Engineer: The target is gamma-glutamylcyclotransferase from a Chloroflexia bacterium: MTDDSNTYGFLFGADMEPGKIRRNPLTSESRFVSIGSISPTSVTEVGLLLPEVDEIWGLVVTLPRADSTLNYPRTSVTLRSGTVVQAALLTDTASFGTVEDIVAEAYYWELPRAWREALEGKADT

The starting antibody Fv, numbered sequentially along each chain, is: VH: EVQLVESGGGLVQPGGSLRLSCAASEFTIDDYHMSWVRQAPGKGLEWVSVIKDDDSIYYADSVKGRFTISRDSSKNTLYLQMNSLRAEDTAVYYCARGGAGIPFFYWGQGTLVTVSS VL: DIQMTQPPSPLFASVGDRVTITCRASQSIKYNLAWYQQKPGKAPKLLIYKAFMLLSGVPSRFSGSGSETEFTLTISSLQPDDFATYYCQQLQSNPRTFGQGTKVEIK

Analyst: All structures and binding changes here come from a model's assessment of each variant, not from measurement.

Engineer: Do asparagine in place of heavy-chain Asp31 and tryptophan in place of heavy-chain Phe105 impair binding?

Analyst: Yes, predicted binding is impaired. Asp31 makes a backbone hydrogen bond to target Arg80, and Phe105 rests on target Phe32. The variant cannot be placed reliably, so the cause is unclear.

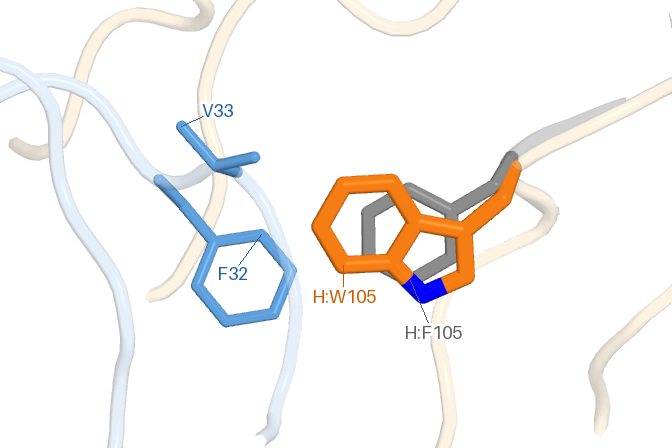
Tryptophan in place of heavy-chain Phe105, overlaid on the earlier pose near target Phe32 and Val33, with the old side chain gray, the new orange and the target blue. Each close-up shows one of several predicted models, with close polar atoms joined by dashes; the text follows the consensus of the predictions, so the two can differ.

Engineer: With tryptophan in place of light-chain Leu55, is binding less or more avid?

Analyst: Far less avid, the model predicts. Leu55 only grazes target Arg31 and Phe32. A bulky ring may not fit these surroundings, though no dependable pose confirms that.

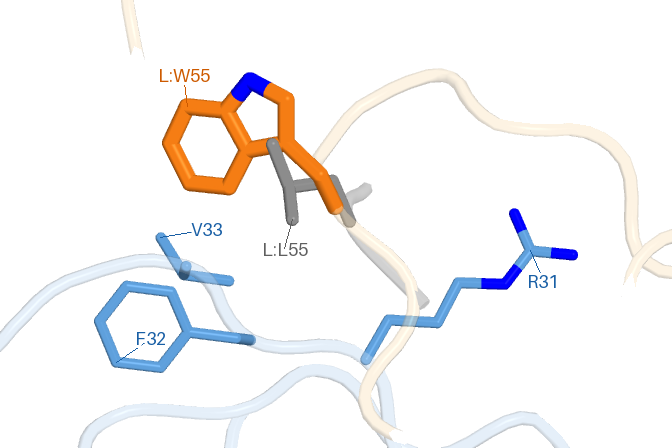
Tryptophan in place of light-chain Leu55, overlaid on the earlier pose near target Arg31, Phe32 and Val33.

Engineer: Should phenylalanine in place of light-chain Leu55 be avoided?

Analyst: Yes, predicted binding drops, though less than with tryptophan. The pose is again uncertain, but the order is consistent with crowding.

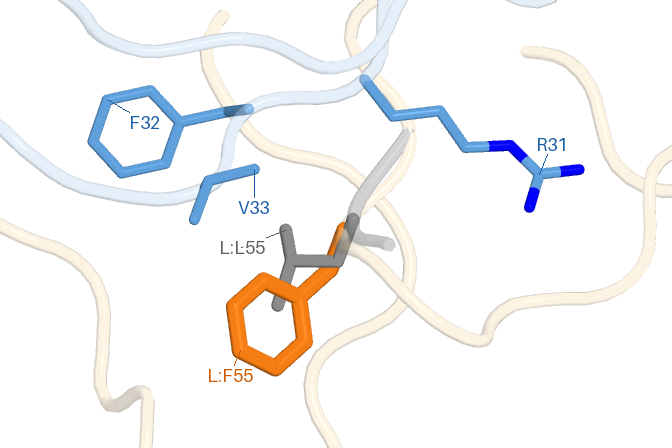
Phenylalanine in place of light-chain Leu55, near target Arg31, Phe32 and Val33.

Engineer: If the binder carried aspartate in place of light-chain Asn32, would binding get stronger?

Analyst: Yes, much stronger in the prediction. Aspartate keeps asparagine's packing against target Tyr108 and adds a hydrogen bond, plausibly because carboxylate is a good acceptor for the tyrosine hydroxyl. This becomes the current lead.

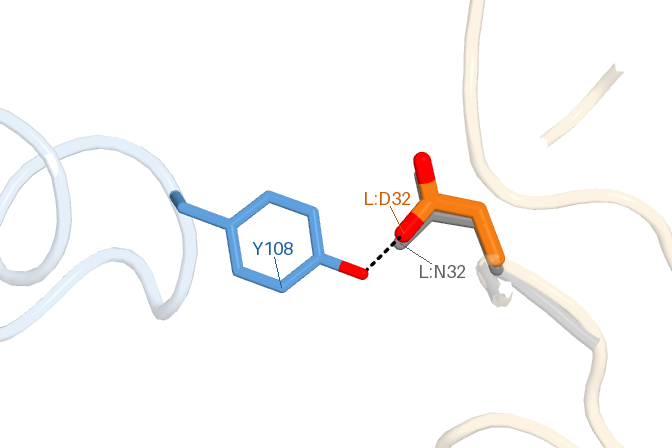
Aspartate in place of light-chain Asn32, beside target Tyr108.

Engineer: Do aspartate in place of heavy-chain Gly99, threonine in place of light-chain Tyr49 and tryptophan in place of light-chain Leu55 impair binding?

Analyst: No, predicted binding improves, and all three enter the current lead. Asp99 forms a salt bridge with target Arg80, where glycine had no lasting contact. Thr49 keeps target Phe32 but gives up target Trp109, while Trp55 lies against Phe32. Heavy-chain Ala100 also gains Phe32. Shrinking residue 49 may make room for tryptophan, but credit cannot be divided.

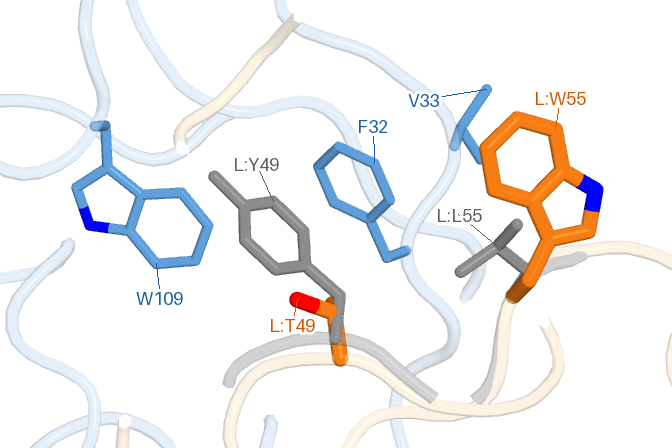
Tryptophan in place of light-chain Leu55 and threonine in place of light-chain Tyr49, near target Phe32, Val33 and Trp109.

Engineer: With aspartate in place of heavy-chain Ala100, glutamine in place of heavy-chain Phe105 and tyrosine in place of light-chain Thr49, is binding less or more avid?

Analyst: Far less avid, by prediction. All three old residues touch target Phe32. Polar groups may suit that ring poorly, or tyrosine may crowd light-chain Trp55; the pose is too uncertain to say.

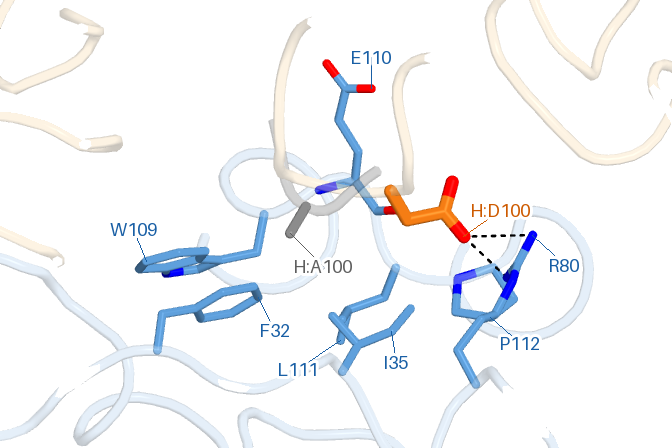
Aspartate in place of heavy-chain Ala100, near target Phe32, Trp109 and Glu110.

Engineer: Should isoleucine in place of light-chain Asp32 be avoided?

Analyst: Yes, modelled binding drops. Isoleucine still touches target Tyr108, but the hydrogen bond goes, as does light-chain Lys50's bond to that tyrosine. Packing alone seems insufficient.

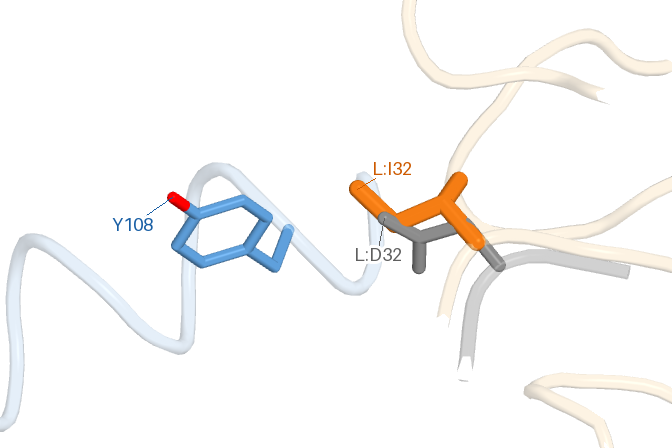
Isoleucine in place of light-chain Asp32, beside target Tyr108.

Engineer: With isoleucine in place of heavy-chain Asp53, aspartate in place of light-chain Tyr31 and methionine in place of light-chain Leu54, would binding get stronger?

Analyst: No, it is predicted to weaken sharply. Ile53 loses the contacts with target Arg113 and the salt bridge to target Arg116. Asp31 only brushes the target, where tyrosine covered Pro18, Gly19 and Arg22. Met54 keeps leucine's contacts, making the other two likelier causes.

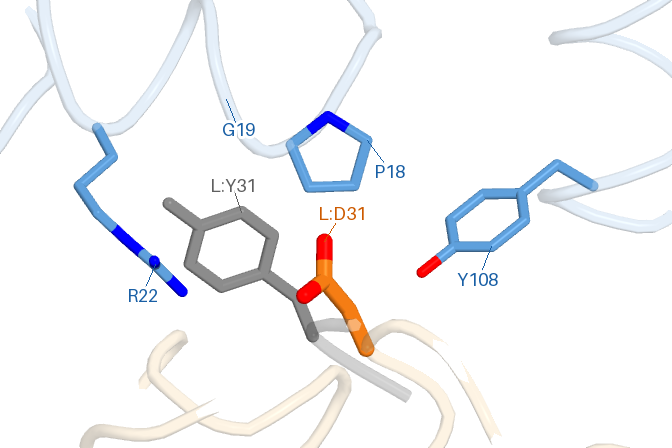
Aspartate in place of light-chain Tyr31, near target Pro18, Gly19 and Arg22.

Engineer: Do proline in place of heavy-chain Asp99 and phenylalanine in place of light-chain Tyr31 impair binding?

Analyst: Yes, severely in the model. Phe31 preserves tyrosine's packing, but proline forfeits the salt bridge to target Arg80, and heavy-chain Ala100 leaves target Phe32. That points toward proline without isolating it.

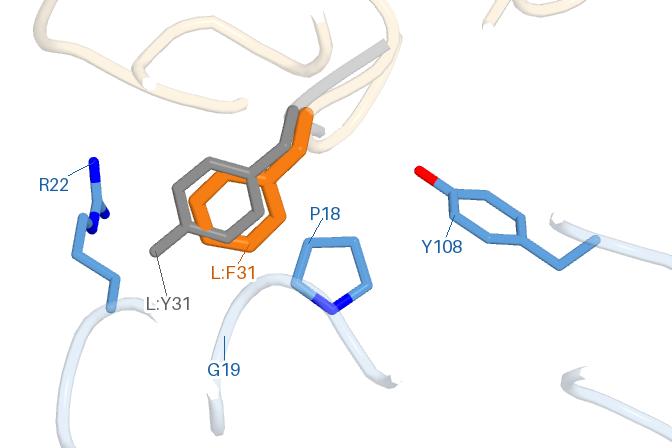
Phenylalanine in place of light-chain Tyr31, near target Pro18, Gly19 and Arg22.

Engineer: With phenylalanine in place of heavy-chain Tyr32, is binding less or more avid?

Analyst: About equally avid, by prediction, so tyrosine stays. The hydrogen bond to target Arg80 disappears while the ring still packs there, suggesting the hydroxyl is dispensable.

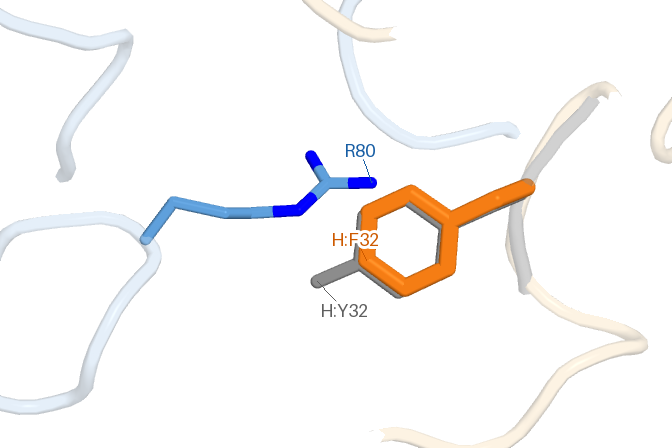
Phenylalanine in place of heavy-chain Tyr32, beside target Arg80.

Engineer: Should isoleucine in place of light-chain Leu54 be avoided?

Analyst: Not necessarily; it is predicted to be neutral, and leucine stays. Both lie against target Arg31 and hydrogen-bond to target Phe32 backbone to backbone, which needs no particular side chain.

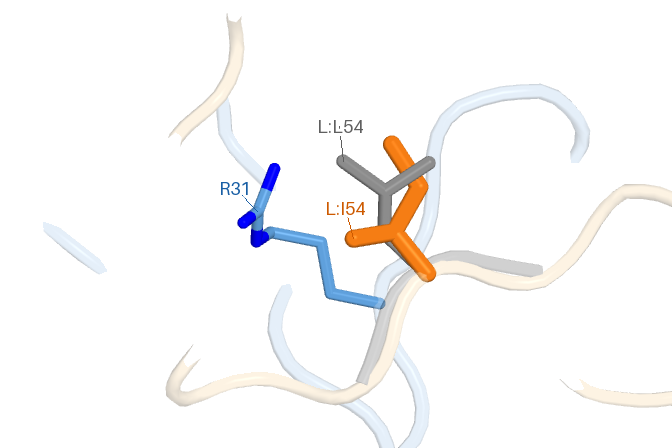
Isoleucine in place of light-chain Leu54, beside target Arg31.

Engineer: With glutamate in place of heavy-chain Asp54, tryptophan in place of heavy-chain Ala100 and tryptophan in place of light-chain Ser56, would binding get stronger?

Analyst: No, computed binding weakens greatly. Glu54 touches target Arg113 more fully, and Trp56 adds packing on target Met1 and Phe32. Trp100, however, trades Phe32 for target Glu110. That shift may matter, but the contacts do not settle it.

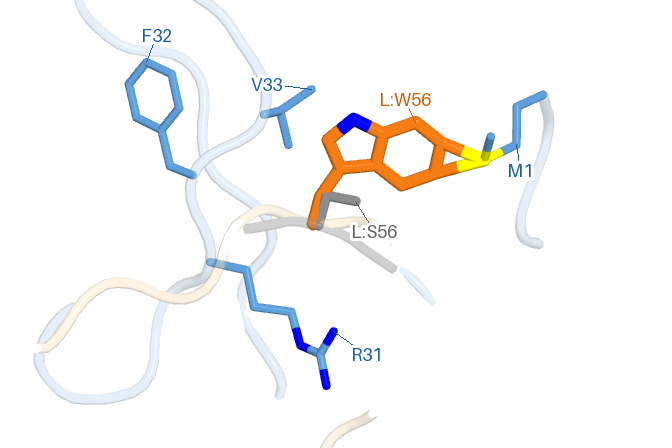
Tryptophan in place of light-chain Ser56, near target Met1, Phe32 and Val33.

Engineer: Do phenylalanine in place of heavy-chain Ala100 and tryptophan in place of light-chain Thr49 impair binding?

Analyst: Yes, predicted binding falls steeply. Phe100 leaves target Phe32 for Ile35, Arg80, Glu110 and Leu111, and Trp49 adds target Trp109. Yet heavy-chain Asp31 loses target Arg80 and light-chain Met53 loses target Ile21, so the bulk may be displacing other contacts.

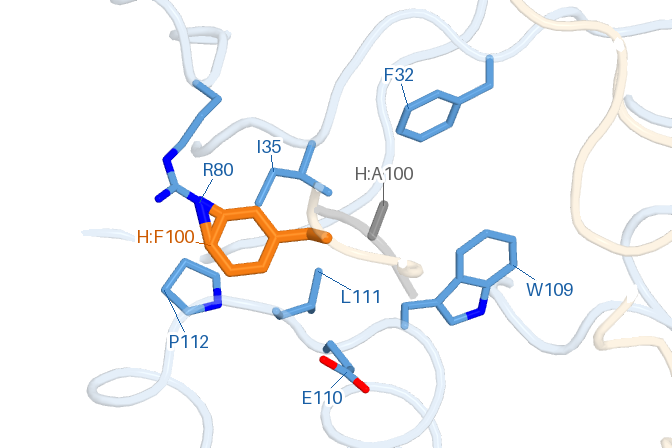
Phenylalanine in place of heavy-chain Ala100, near target Ile35, Arg80, Glu110 and Leu111.

Engineer: With asparagine in place of heavy-chain Gly101 and tyrosine in place of light-chain Leu54, is binding less or more avid?

Analyst: Far less avid in the model. Tyr54 retains leucine's contacts. Asn101 swaps glycine's backbone hydrogen bond to target Glu110 for one to Trp109, and heavy-chain Ala100 loses target Phe32, hinting at a disturbed loop.

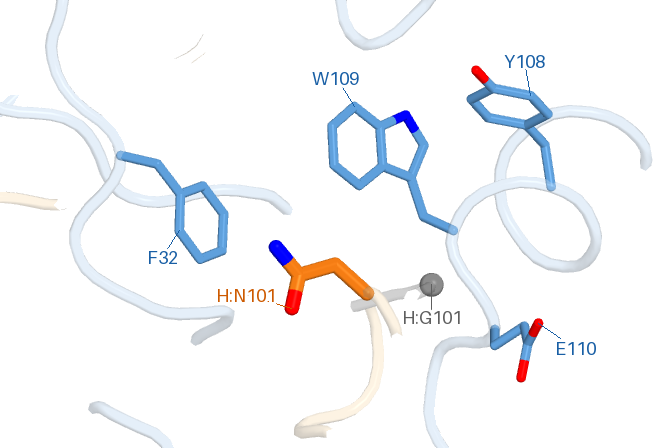
Asparagine in place of heavy-chain Gly101, near target Trp109 and Glu110.

Engineer: Should proline in place of heavy-chain Gly98 and glycine in place of heavy-chain Ala100 be avoided?

Analyst: Not necessarily; the pair is predicted to be neutral and is not kept. Position 98 makes no stable contact either way. Gly100 only skims target Phe32, so alanine's packing there seems expendable.

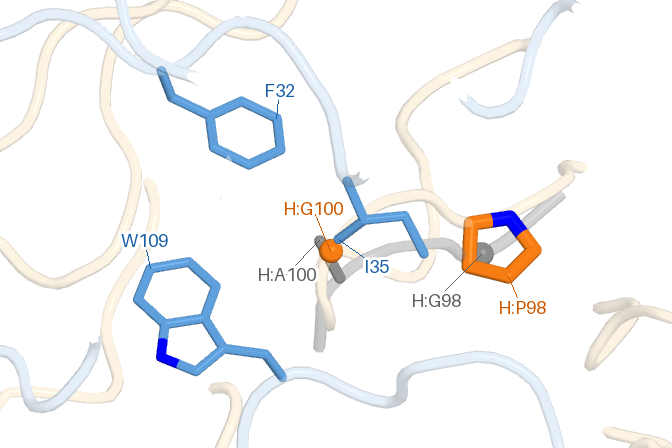
Proline in place of heavy-chain Gly98 and glycine in place of heavy-chain Ala100, with target Phe32, Ile35 and Trp109.

Engineer: With arginine in place of heavy-chain His33 and histidine in place of heavy-chain Gly101, would binding get stronger?

Analyst: No, it is expected to weaken. Arg33 turns a hydrogen bond with target Glu110 into a salt bridge, but His101 loses the backbone bond to Glu110 and leans on target Trp109. Again, a side chain at 101 may distort the loop.

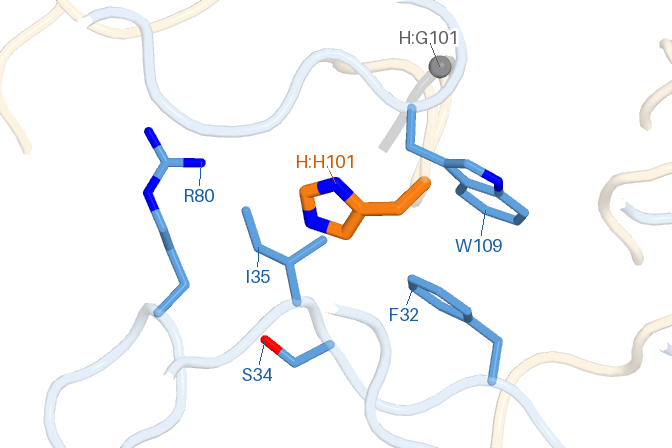
Histidine in place of heavy-chain Gly101, with the old binder overlaid on the new pose, near target Phe32 and Trp109.

Engineer: Do glycine in place of heavy-chain Ile102 and leucine in place of light-chain Trp55 impair binding?

Analyst: No, predicted binding improves, and both are kept. Ile102 hardly reaches target Phe32, whereas glycine makes a backbone hydrogen bond to target Glu110. Leu55 exchanges packing on Phe32 for a backbone bond to target Arg31. Smaller residues may allow a closer backbone approach, though either could be responsible.

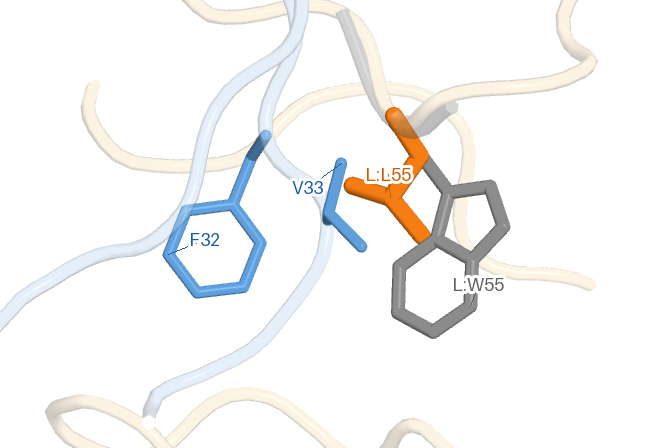
Leucine in place of light-chain Trp55, near target Phe32 and Val33.

Engineer: Which design is best overall?

Analyst: That last variant, predicted to bind far better than the start. It carries heavy-chain Asp99 and Gly102 with light-chain Asp32 and Thr49: VH: EVQLVESGGGLVQPGGSLRLSCAASEFTIDDYHMSWVRQAPGKGLEWVSVIKDDDSIYYADSVKGRFTISRDSSKNTLYLQMNSLRAEDTAVYYCARGDAGGPFFYWGQGTLVTVSS VL: DIQMTQPPSPLFASVGDRVTITCRASQSIKYDLAWYQQKPGKAPKLLITKAFMLLSGVPSRFSGSGSETEFTLTISSLQPDDFATYYCQQLQSNPRTFGQGTKVEIK

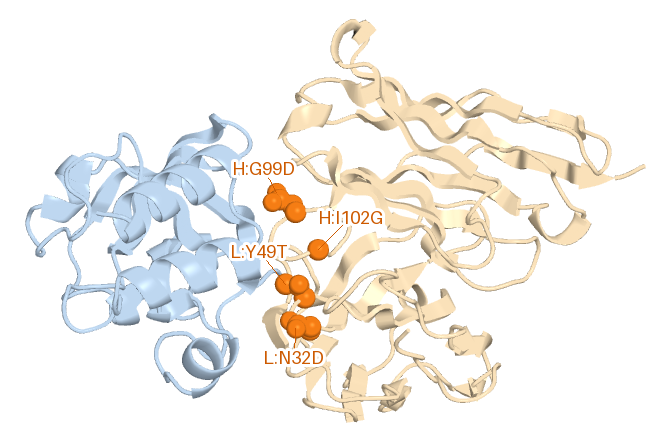
The final complex, with the target pale blue, the binder pale orange and side chains differing from the start as orange spheres.

Engineer: What does this target want from a binder?

Analyst: The predictions favor aspartate at light-chain 32, facing target Tyr108, the only gain traced to a single replacement. They also favor acidic heavy-chain 99 and 53 opposite target Arg80 and Arg116, and a ring at heavy-chain 32 against Arg80. Aromatic light-chain 31 and 52 cover the target helix around Pro18. Light-chain 54 to 56 bond through backbone to the target's Arg31–Phe32 strand, while heavy-chain Phe105 and light-chain Thr49 and Met53 surround Phe32.

Heavy-chain 100 to 102 appear best kept small, letting their backbone meet target Trp109 and Glu110. The predictions discourage bulk there, rings at light-chain 55 alongside Tyr49, and removing those aspartates, although much of this rests on combined replacements.